Side-chain replacements in an antibody Fv against a DUF5615 domain-containing protein

An arginine in a target loop, flanked by acidic and hydrophobic residues, marked the site on this DUF5615 domain-containing protein from the Microgenomates group. Every structure and effect described here was computed, and none was measured.

Target sequence: MSLSTQRSKFLLDENVRVELANFLKSKNFDIKLAPKSVSDSTLALISKKEKRIFVTNDEDFVDCDRDTIFSLVWLRVPQNDAELLIKSFNKLLEEFSDFSGNFVVLEPNTWESSPLAE

Starting Fv: VH: QVQLVQSGAEVKKPGSSVKVSCKSSGGSLNKYSISWVRQAPGQGLDWMGGIIPKRGKTAYAQKFQGRVTISADIFSNTAYMELNSLTSEDTAVYFCAREPYGPSNLDNIVWGQGTTVTVSS VL: QSALTQPPAVSGTPGQRVTISCSGSDSNIGRGSVNWYQQFPGTAPKLLIYSSDMRSSVVPDRFSGSKSGTSASLAISGLQSEDEAEYYCAARRIILNTWVFGGGTQLTVL

In silico complex, binder last:
């Protein structure tokens, strides 16, 4: 059996803080910025097809099912506090790695996960 | 200023039902989660259930499953809680509470004034 | 029985620091976040702490919250007579859209 050592790949929504993108790049993650002016369904398809964890502030994605999106991190962190966002996201990365097929809610200094609906 | 205004006090007989309303001023309910919490005289807070109106998602505490129905009308910006098969143990103050569902203003949790329901023969 | 355990009562004198504990399980505090509420008789609860350690914007900085494992704590420093109230912890599971409340703690200021 071959061992998988793939690092997580991310798709960052248009309005996600650039500081988070830079932080993830500094940790050697594969980061893709969401194309401008594309539909929510297109973003979900990119996530699914390219096996990228979609990171967004937008609550409209929380009902996506496992067949629609690869993985979701829903940011519920004050949008004007990049330092808190990075601290909270770093805590998530240190404590959780099972993103595939899962939905994560990130809040200040804490996170919660659940399987995406089927 | 955002307020949750609940319907008035009710006196009910055992075996009947009650439906309490909770009207939100300021902002669409589509941006919030609504919970119903009751408090019997001299007792603590007892979560009954909640709804995410945008998604139609409800959740109920096991204690109330099968007796409570929580709903929301986005058009009138009003949430409802209906409790059936009332007994004297259902005598309590019933609160609604509104919590942001999206990422903004996470501390903007608003409680209604409470609705006293008295169940007596 | 409440799924979250709080002491029924705590007391202190003005200026003292007091703490109120809240013990739960992996399925509530462990996987979720904790809010703290203050309630005066005859009124609706008031949010003090959200997301386990974040203070609500109108709440004095002498109130603080923390979470470790399956337990949470509310600390009140510089205790004042107006702090006499009932205090509730509540565990929030955002994804499940559920709350669980503790049994409440009556704080008496002597």

Binder residues carry HC (heavy chain) or LC (light chain) and are numbered sequentially along each chain; unprefixed residues belong to the target. Initially, CDR-H3 hydrogen-bonded to R76 through its backbone, CDR-H2 faced E59, D60 and D63, and CDR-L3 lay against the strand carrying E112. Each variant was built on the running best and compared with it.

The first variant was HC R55K + LC G32N. HC R55 had packed against D63 and formed a salt bridge with it, while LC G32 had grazed T110. Predicted affinity fell. The lysine kept the bridge and the asparagine added little, but LC R93 stopped packing on E112, a possible cause.

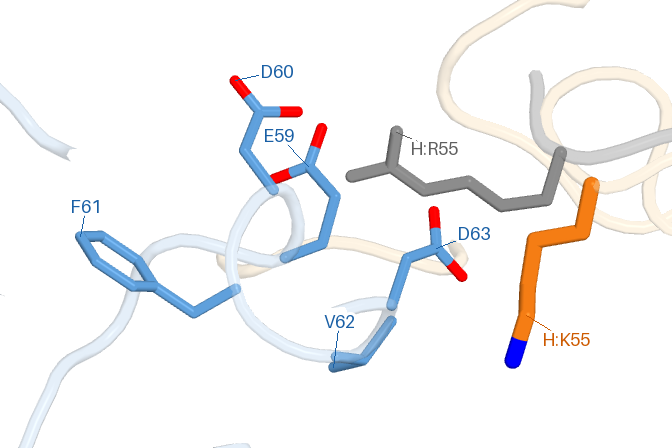
HC R55K near E59, D60, V62 and D63, with the old side chain gray, the new one orange and target residues blue. These views use one predicted model apiece and draw its polar contacts as dashes; the text goes by what most predictions agree on, which may be fewer bonds.

In HC G102I + HC P103L + LC I95E, the glycine backbone had bonded to R76, the proline had touched N57 and R76, and the isoleucine had covered F103, V105 and E112 through S114. Computed binding went down sharply. Neither new HC residue held R76, and LC E95 retained only part of the packing. A carboxylate probably suited this hydrophobic patch beside E112 poorly.

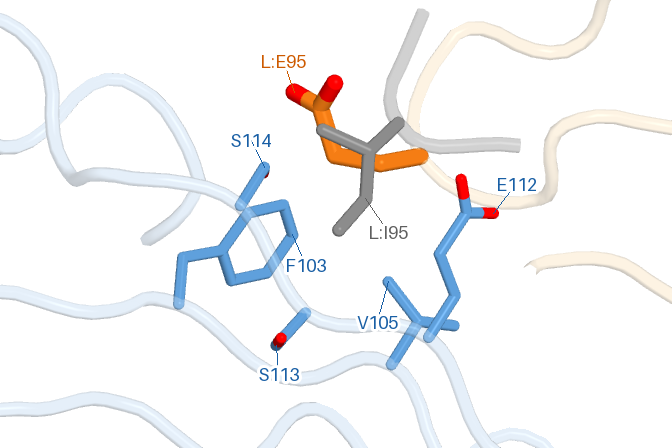
LC I95E beside F103, V105, E112, S113 and S114.

HC S104T + LC S52N replaced two serines without steady target contacts. The variant was predicted to bind more tightly and became the running best. LC N52 brushed T110 and HC L106 gained packing on E107, modest changes that did not clearly explain the gain.

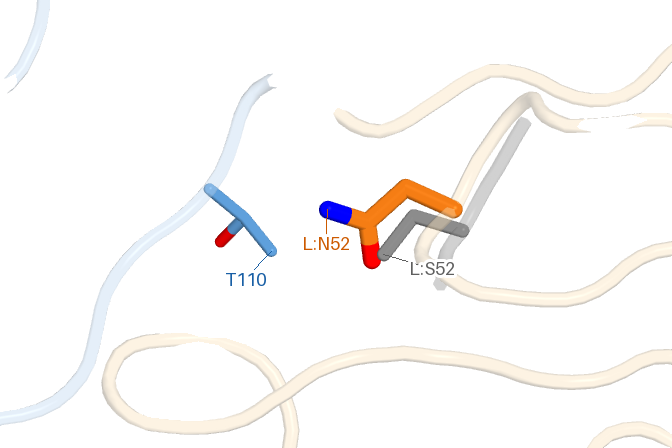
LC S52N beside T110.

Next came HC Y101F + HC G102P + LC D53V. The tyrosine had packed on E59 and W74 and bonded to R76 through its backbone; the glycine had skimmed those residues, and the aspartate N109. Predicted affinity fell steeply. HC F101 kept the packing, but both it and HC P100 lost their backbone bonds to R76, suggesting that the rigid proline at HC 102 distorted the loop.

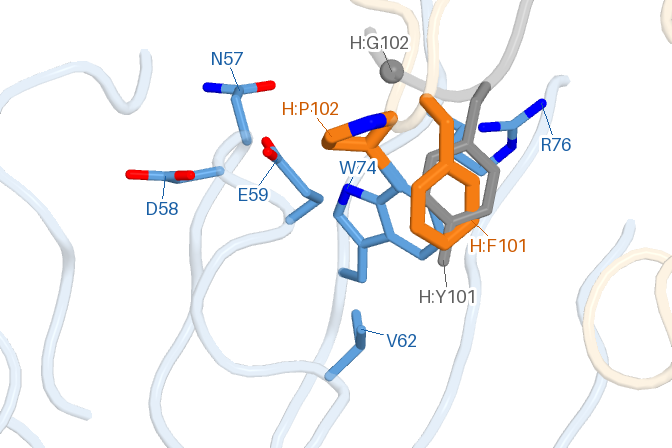
HC Y101F + HC G102P near E59, V62, W74 and R76.

HC Y32R + LC M54R replaced a tyrosine without steady contact and a methionine resting on P108. The pair was computed to be unfavorable. HC R32 made no lasting contact, LC R54 touched L84 and P108, and HC K31 gained a salt bridge to E59. Placing a charge against nonpolar residues may have outweighed these additions.

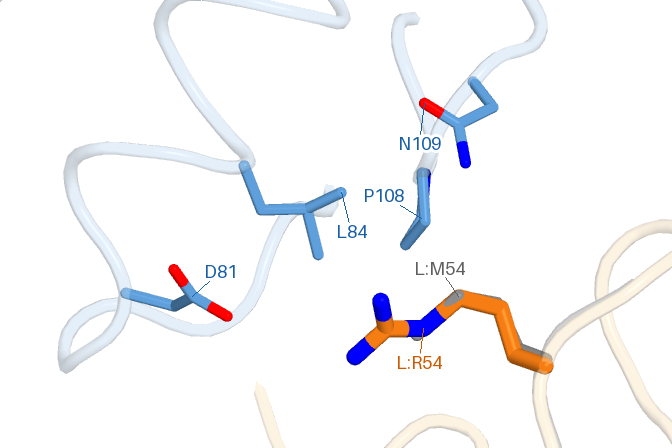
LC M54R near D81, L84, P108 and N109.

In LC S51E + LC R93T + LC I95V, the original residues had supplied a hydrogen bond to E107, a salt bridge to E112 and packing around F103 and V105, respectively. Computed binding went down greatly, and no reliable bound arrangement emerged. Repulsion from E107 and a smaller hydrophobic side chain were plausible but unseparated causes.

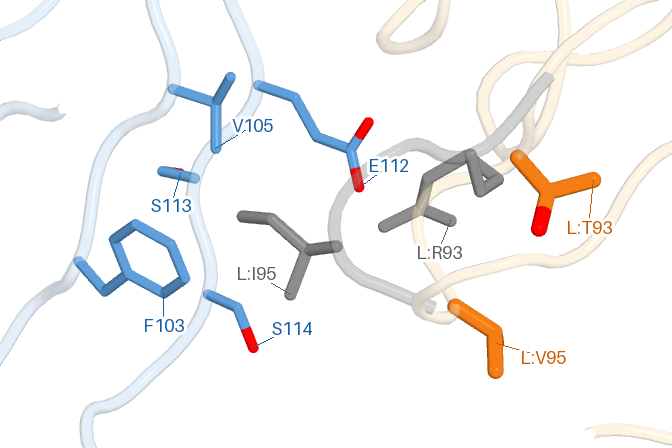
LC I95V + LC R93T, laid onto the earlier design's pose, near F103, V105 and E112.

HC Y101L + LC R93S altered the tyrosine on E59 and W74 and the arginine paired with E112. Predicted affinity rose, and this variant became the running best. The leucine preserved the packing and the backbone bond to R76, the serine hydrogen-bonded to E112, and CDR-H3 reached V77, P78 and Q79. Neither the ring nor the salt bridge appeared essential.

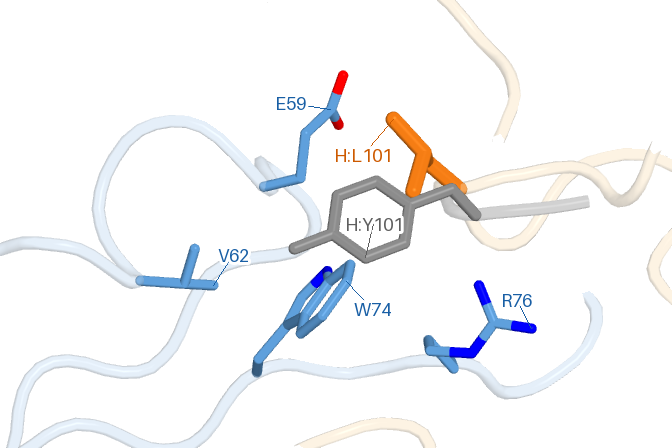
HC Y101L near E59, V62, W74 and R76.

HC L101F + HC I109V + LC S93R changed that leucine and serine, along with an isoleucine lacking steady contact. This variant was predicted to bind more weakly. The phenylalanine added V62 and the E112 salt bridge returned, but HC E99 lost its bridge to R76 and LC R92 approached R76. The like charges may have contributed.

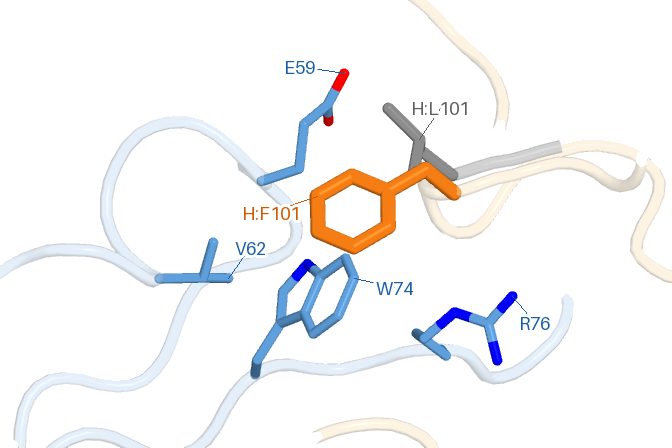
HC L101F near E59, V62, W74 and R76.

HC K31T + HC L101F replaced a lysine then making no steady contact and the leucine on E59 and W74. Predicted affinity was essentially unchanged, and the running best stayed. The phenylalanine reproduced the leucine's contacts and the threonine made none, so the ring alone probably had not caused the preceding fall.

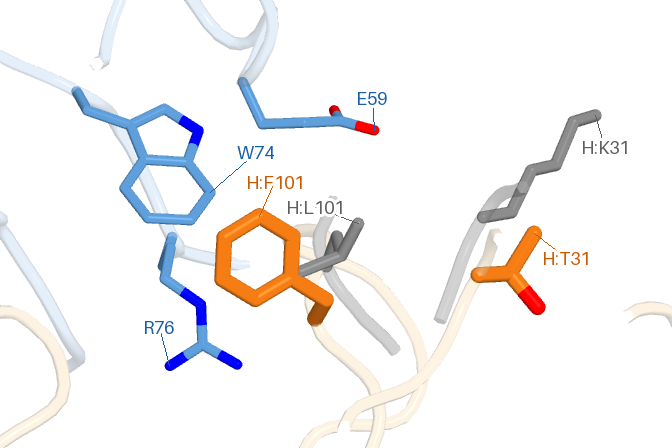
HC L101F + HC K31T, with target residues E59, W74 and R76.

Before HC L106D + LC S51R, the leucine had lain against R76, V77 and P78, and the serine against P108. Computed binding went down. The aspartate made no steady contact, the arginine packed on E107 and P108 without a salt bridge, and HC L101 left E59. Neither new charge found a partner, perhaps explaining the loss.

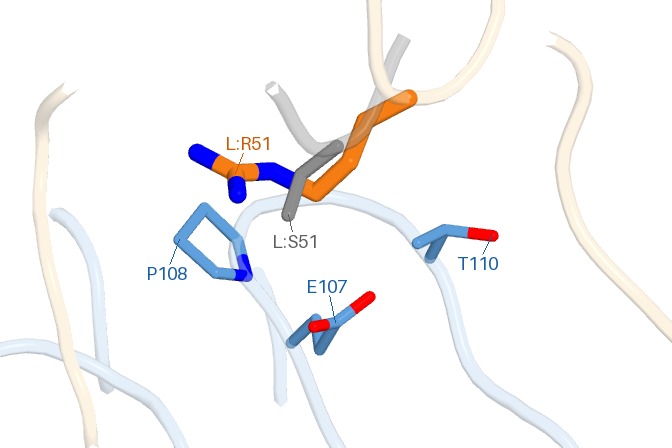
LC S51R near E107, P108 and T110.

HC L101F + HC L106S replaced the leucines on E59 and W74 and on R76 through P78. Computed binding held about level, leaving the running best in place. The phenylalanine kept the contacts at HC 101. The serine lost those at HC 106, but new contacts from HC T104 to the Q79 backbone and from HC N105 to N80 may have compensated.

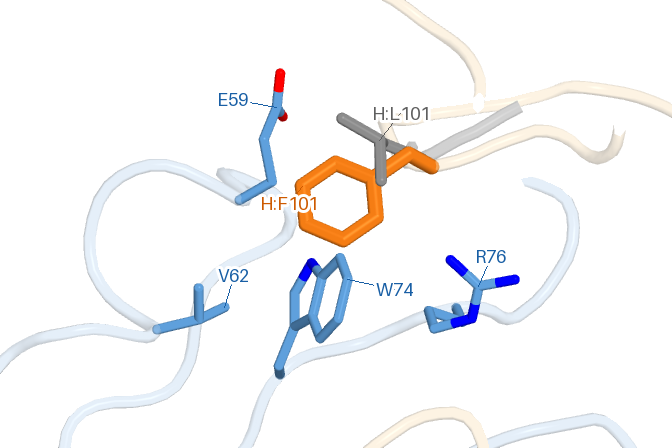
HC L101F beside E59, V62, W74 and R76.

HC L101F + HC P103L + LC D53S combined the same replacement at HC 101 with changes to a proline touching N57, R76 and Q79 and an aspartate grazing N109. The combination was computed to be favorable and was carried forward. HC F101 kept the leucine's contacts, HC L103 only skimmed R76, and LC S53 had no steady partner. However, HC T104 settled on R76 and V77, and HC K31 bridged to E59, suggesting an indirect benefit from loop rearrangement.

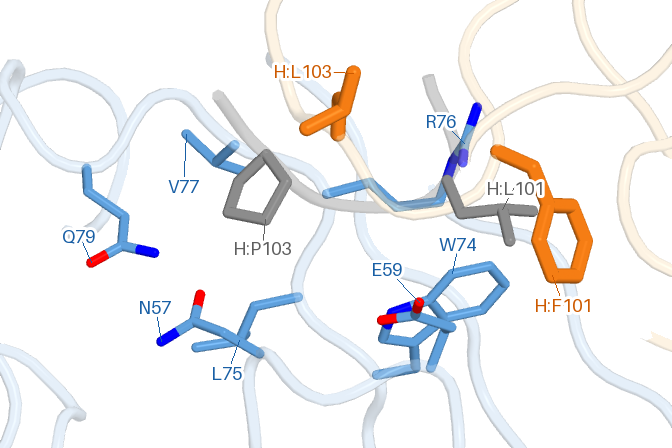
HC L101F + HC P103L near E59, W74, R76, V77 and Q79.

In HC K54Y + LC S51N + LC I94L, the lysine had bridged E59 and D60, the serine had bonded to E107, and the isoleucine had packed on W74, R76 and V105. Predicted affinity fell. LC N51 added hydrogen bonds to P108 and N109, but LC L94 shifted from W74 toward W111, and the tyrosine merely grazed E59. The lost salt bridges plausibly outweighed the new bonds.

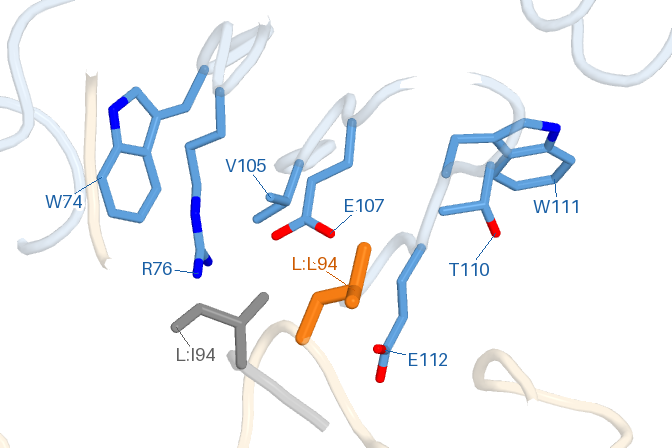
LC I94L near W74, R76, V105, E107 and W111.

HC F101M + LC S51D replaced the ring on E59 and W74 and the hydroxyl bonded to E107. The variant was predicted to bind far more weakly, with no dependable placement on the target. As with the earlier glutamate at LC 51, repulsion from E107 was a likely reason, although the methionine could not be excluded.

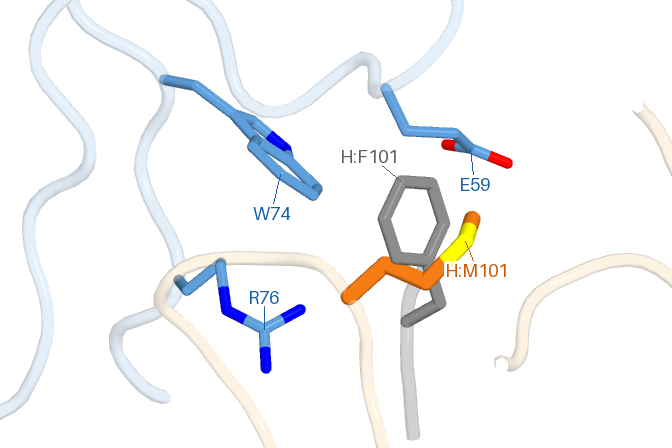
HC F101M, laid onto the earlier design's pose, near E59, W74 and R76.

HC R55H + HC F101W changed the arginine touching V62 and bridging D63, together with the same ring. Predicted affinity stayed about the same, and the variant was not adopted. The tryptophan kept the ring's contacts, the histidine hydrogen-bonded to D60, and HC K57 took over the D63 bridge, apparently compensating.

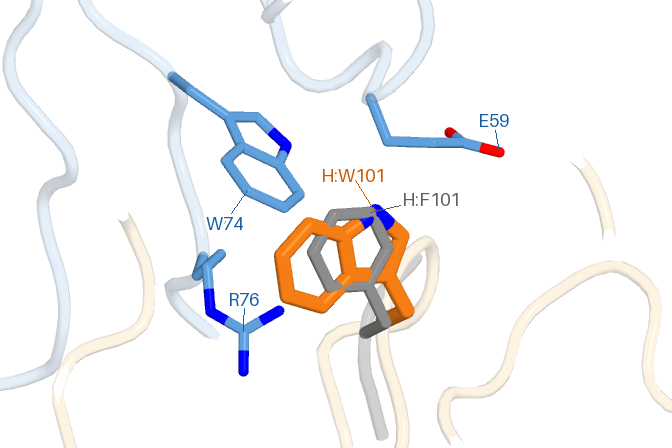
HC F101W beside E59, W74 and R76.

The best design overall carried HC Y101F + HC P103L + HC S104T + LC S52N + LC D53S + LC R93S. It was predicted to bind far more tightly than the starting Fv, with a confidently modelled interface.

Final Fv: VH: QVQLVQSGAEVKKPGSSVKVSCKSSGGSLNKYSISWVRQAPGQGLDWMGGIIPKRGKTAYAQKFQGRVTISADIFSNTAYMELNSLTSEDTAVYFCAREPFGLTNLDNIVWGQGTTVTVSS VL: QSALTQPPAVSGTPGQRVTISCSGSDSNIGRGSVNWYQQFPGTAPKLLIYSNSMRSSVVPDRFSGSKSGTSASLAISGLQSEDEAEYYCAARSIILNTWVFGGGTQLTVL

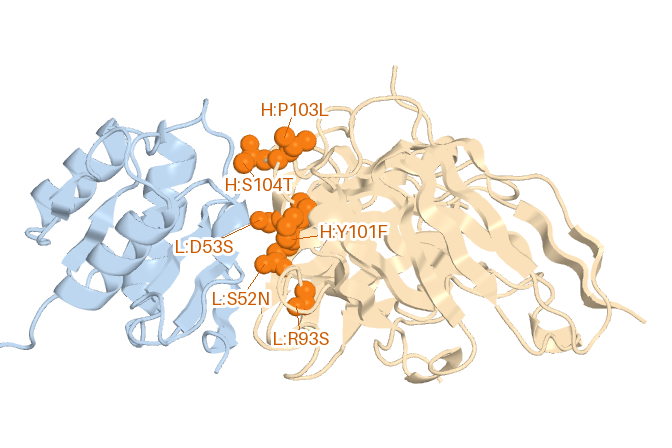
The final complex, with the target pale blue, the binder pale orange and side chains that differ from the start as orange spheres.

Because replacements came in groups, preferences at single positions remained inferences. The predictions favored backbone hydrogen bonds to R76 from HC 100 and HC 101, with glycine retained at HC 102 and a bulky hydrophobic residue (leucine, phenylalanine or tryptophan) at HC 101 against W74 and E59. They favored basic side chains, notably HC K54, facing E59, D60 and D63, and isoleucines at LC 94 and LC 95 over W74, V105 and F103. Small polar residues at LC 51, LC 52 and LC 93 suited E107, T110 and E112. The changes to avoid, by these predictions, were an acid at LC 51, a charged or smaller residue at LC 95, and isoleucine or proline at HC 102.